# Mutating a minibinder against ribosomal RNA small subunit methyltransferase G

The starting design is a helical minibinder of 92 residues. Its target is ribosomal RNA small subunit methyltransferase G from an uncultured bacterium, or possibly one domain of it.

Target sequence: MKSFLSKALTENGHHFSPMIEQHILAYLDLLTQWNRVFNLTAIRDPNEMVMRHIVDSLSIKKYLHGDRVIDVGSGAGLPGIPLALAEPQKEFVLLDSSQKKTRFLTQAVYELSLKNVTVVHARAECFHPAQGFDSIITRALASLKDMLLATRHLLNEQGQFLAMKGVYPLEEIKDIPDEFTLLSVHELKLQGLDAKRHLVCIKVKGALRGENNRDR

Starting binder: SEEIFRALLRGPHTVSSLTFAAAEIADSGNYDARKIEQVAEAALELIRRSEQRGRVREIRARLRRAVAAGDDDATEQNLDALLDAIIAAGRE

The binder sits against a helical patch of the target, mainly through helices 2 and 5. On helix 2, F20, A23 and D27 cover the area around the target's W34 and F38, while S16 and T19 hydrogen-bond to its E111 and Q107. On helix 5, E76 and D80 form salt bridges with target R103, and I87 and R91 rest against target Y110.

All structures and binding effects here are computed, not measured. Each trial mutates the best binder so far, called the template, and is compared with it.

## A23V/E24R

Q: What does A23V/E24R do in helix 2?

A: It is predicted to diminish binding greatly. In the template, A23 nestles against target W34, F38 and R103, and E24 grazes V37 and F38. The variant cannot be placed reliably, so its contacts are unknown. Branched valine may crowd the aromatic rings, but the charge reversal could also be responsible.

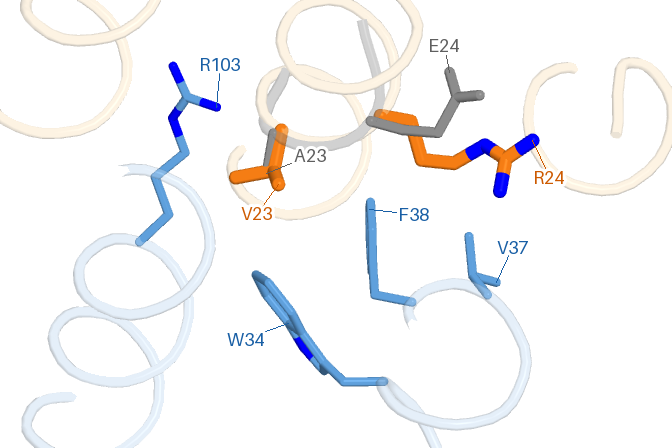
A23V/E24R near target W34, V37, F38 and R103, with old side chains gray, new ones orange and target residues blue. Throughout, dashed lines are the polar contacts of just the one model drawn; the text counts only contacts that most of the models share.

## A26I

Q: How does A26I, one turn further along, fare?

A: It ranks lower. A26 only brushes target R103, and with isoleucine the binder's position becomes uncertain. The larger side chain may intrude on the space this arginine needs.

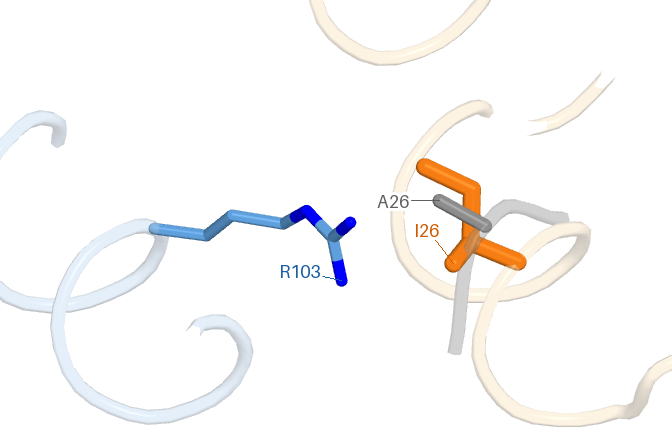
A26I beside target R103.

## F20V/I87F

Q: What follows from F20V/I87F, which changes both interface helices?

A: Predicted binding is much weaker, and no dependable complex emerges. F20 spans target Q33, W34, V37 and F38, a surface valine is probably too small to cover. Phenylalanine might also fit poorly where I87 meets target Y110.

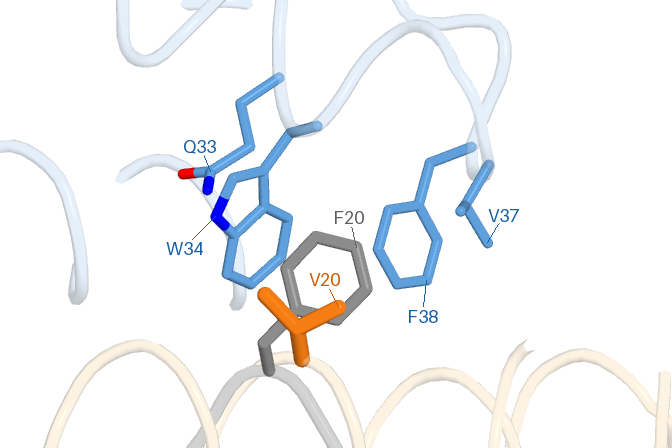
F20V, laid onto the earlier design's pose, with target Q33, W34, V37 and F38.

## F20K/E24M

Q: How does F20K/E24M compare with the template?

A: It is strongly disfavored by the calculation, with no trustworthy binding position. Lysine replaces the ring of F20 with a charged chain beside the target's nonpolar W34, V37 and F38, a likely mismatch. The effect of methionine at the lightly touching position 24 cannot be separated out here.

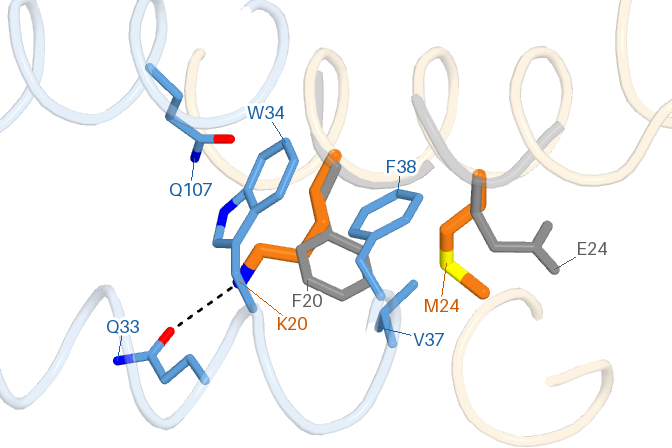
F20K/E24M with target Q33, W34, V37, F38 and Q107.

## A23P/D80N

Q: What is the effect of A23P/D80N?

A: The predicted effect is strongly negative, and the complex is too uncertain to read. Proline could distort helix 2 where it meets target W34 and F38, while asparagine lacks the charge behind D80's salt bridge to target R103. Either could account for the drop.

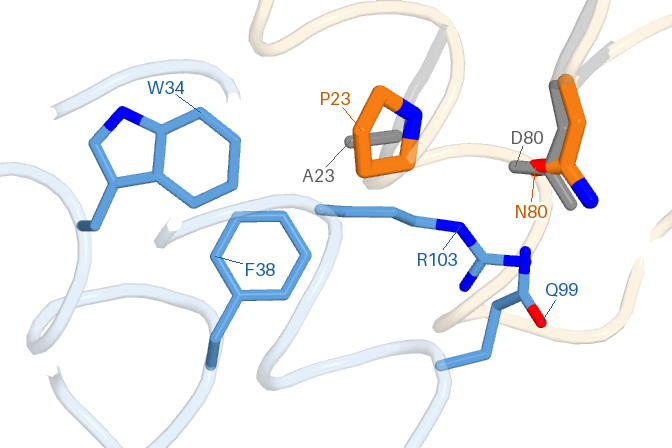
A23P/D80N, laid onto the earlier design's pose, with target W34, F38, Q99 and R103.

## D27E/I87N

Q: Where does D27E/I87N rank?

A: Far lower, again without a reliable placement. Glutamate lengthens a side chain that lies against target F38 and K100. Asparagine puts a polar amide where I87 offers hydrocarbon to target Y110, plausibly a poorer match.

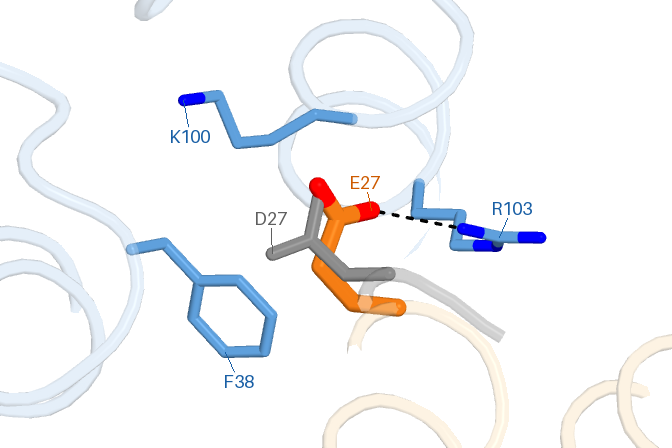
D27E near target F38, K100 and R103.

## E24M

Q: What does E24M do alone?

A: It is predicted to boost binding greatly. Where glutamate only skims target V37 and F38, methionine settles against both. A flexible, nonpolar chain probably suits this hydrophobic patch better than a carboxylate, which also points to F20K as the problem in the earlier pair. E24M enters the template.

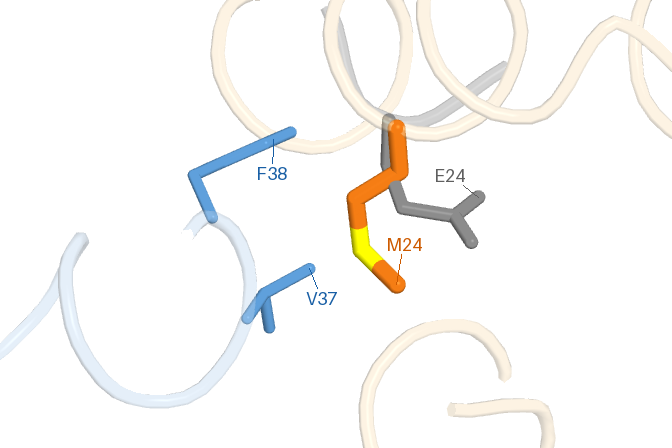
E24M beside target V37 and F38.

## A22V/L83M

Q: How does the template respond to A22V/L83M?

A: Predicted binding is stronger. Position 22 has no lasting target contact with either side chain, and M83 lies against target R103 as leucine does. The binder's A26 now also leans on R103, suggesting a closer fit, though neither mutation can be credited alone. Both are carried forward.

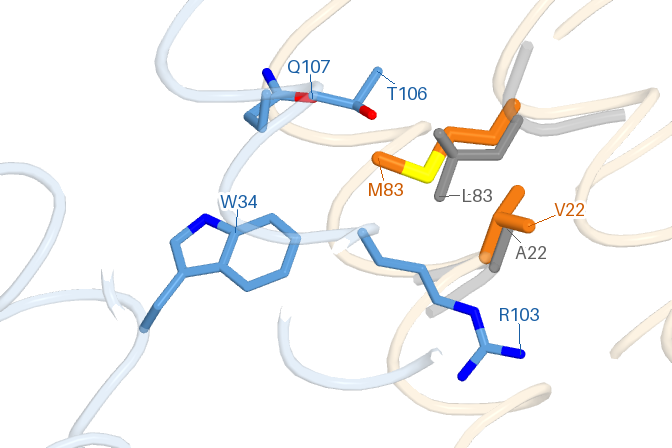
A22V/L83M with target W34, R103, T106 and Q107.

## F20V/R91Y

Q: What happens with F20V/R91Y?

A: It ranks far lower, with no credible docked arrangement. The template's F20 covers target W34, V37 and F38, and its R91 rests on Y110. Every replacement of F20 accompanies a steep decline, which suggests the ring matters, although tyrosine may contribute here.

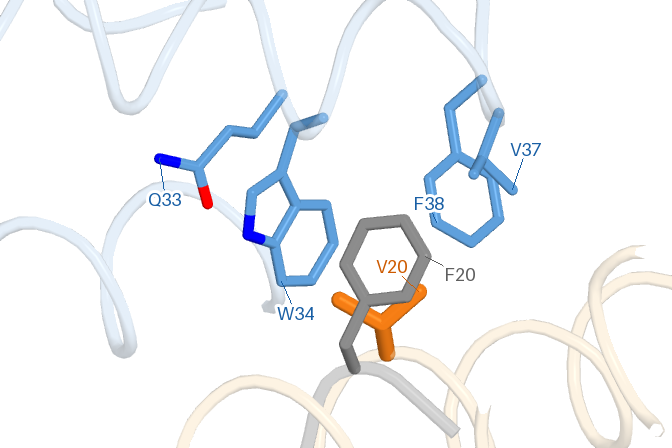
F20V with target Q33, W34, V37 and F38.

## A23I/D27G

Q: What does the calculation make of A23I/D27G?

A: The pair is heavily disfavored. I23 keeps alanine's contacts with target W34 and F38 and adds R103, while binder M83 gains target T106. However, G27 loses K100 and only grazes F38 and R103. The missing side chain, glycine's tendency to loosen helices or crowding by isoleucine may outweigh the added contacts.

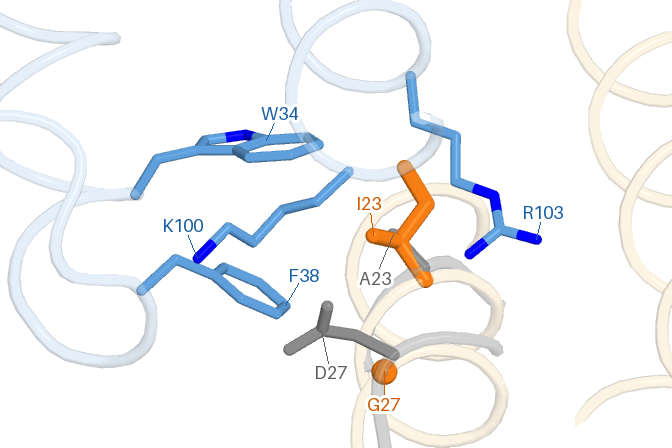
A23I/D27G with target W34, F38, K100 and R103.

## T19V/A43V

Q: How does T19V/A43V affect the design?

A: The predicted effect is negative. Valine resembles threonine in shape but has no hydroxyl, so position 19 trades its hydrogen bond to target Q107 for nonpolar contact with W34 and Q107. Binder S16 picks up a hydrogen bond to Q107, but A26 loses target R103 and D27 loses K100. Position 43, in helix 3, stays off the interface, so T19V is the likelier cause.

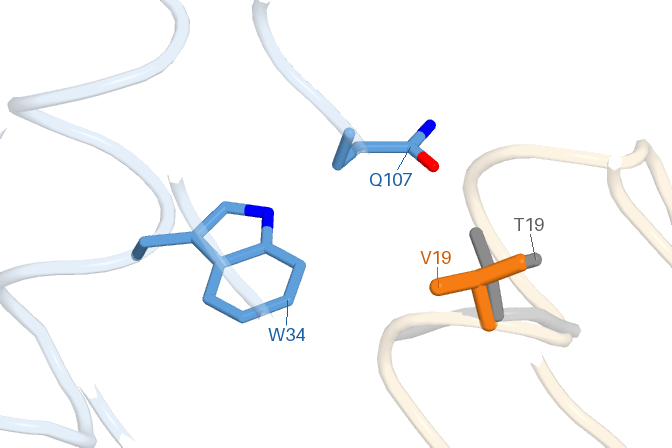
T19V beside target W34 and Q107.

## A66D

Q: What comes of A66D in helix 4?

A: Predicted binding is essentially unchanged. Neither alanine nor aspartate engages the target here, which probably explains why the charge is tolerated. The template keeps A66.

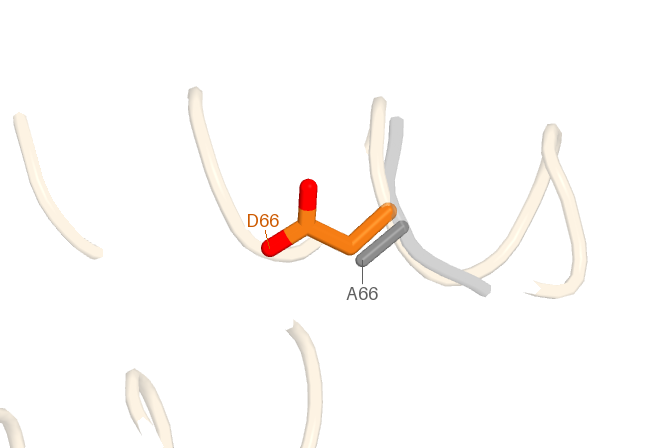
A66D, with no target residue close enough to draw.

## S16L/A23L

Q: What is the outcome of S16L/A23L?

A: It is predicted to diminish binding sharply, leaving the binder's placement unresolved. Leucine cannot make S16's hydrogen bond to target E111, and at position 23 it may be too bulky beside target W34 and F38.

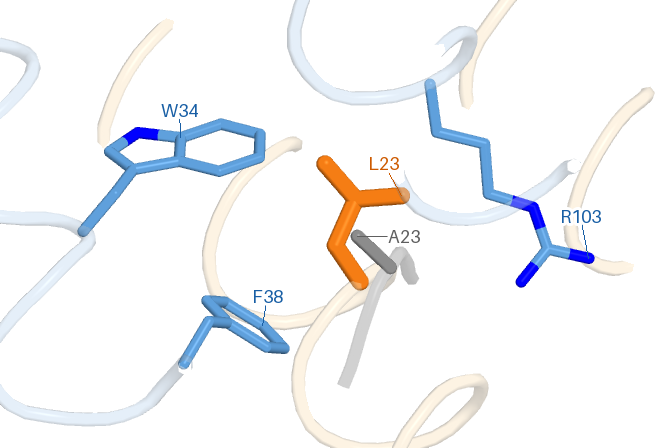
A23L with target W34, F38 and R103.

## I87V/R91W

Q: How does I87V/R91W fare in helix 5?

A: It ranks lower. V87 retains contact with target T106 and Y110, and W91 extends beyond Y110 to V109 and S113. Binder S16 gains a hydrogen bond to target Q107, while D27 loses K100. These contacts do not clearly explain the decline.

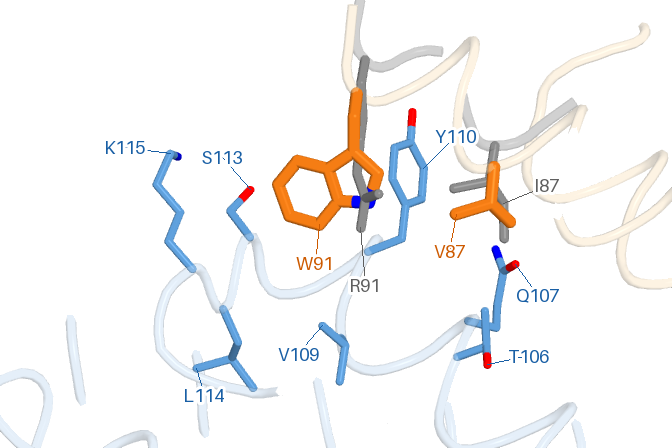
I87V/R91W with target T106, V109, Y110 and S113.

## I86L/I87M

Q: What does I86L/I87M do to the same helix?

A: It is favored by the calculation. M87 keeps isoleucine's contacts with target T106 and Y110 and also reaches Q107, perhaps because its unbranched chain follows the surface better. Position 86 makes no persistent target contact but could help indirectly, so the credit stays with the pair. Both join the template.

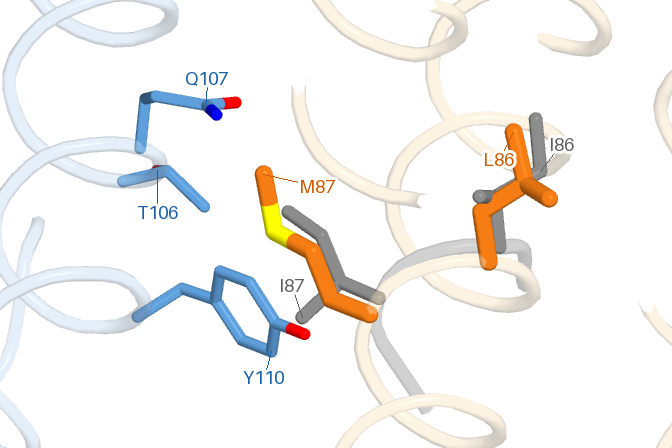
I86L/I87M with target T106, Q107 and Y110.

## The resulting design

The best design carries A22V/E24M/L83M/I86L/I87M. It ranks far higher than the start, and its interface is predicted with confidence.

Final binder: SEEIFRALLRGPHTVSSLTFAVAMIADSGNYDARKIEQVAEAALELIRRSEQRGRVREIRARLRRAVAAGDDDATEQNLDALMDALMAAGRE

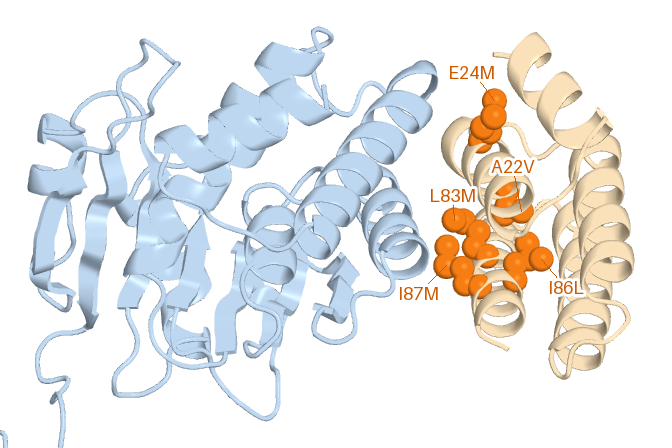
The final complex, with the target pale blue, the binder pale orange and side chains that differ from the start as orange spheres.

## What this target wants from a binder

The predictions favor nonpolar cover for the target's W34, V37 and F38: an aromatic ring at binder position 20, a small alanine at 23 and methionine at 24, the clearest single gain. Around target R103, they favor a small residue at 26, methionine at 83 and the retained acids E76 and D80. Near target Y110, the preferred design combines V15, M87 and R91. It also keeps S16 and T19 for hydrogen bonds to target E111 and Q107, and D27 against F38 and K100.

The calculations argue against replacing F20 with a small or charged residue, enlarging A23 or A26, putting proline or glycine in helix 2, and giving up the polar contacts. Apart from A26I, these warnings come from paired mutations, so individual blame remains an inference.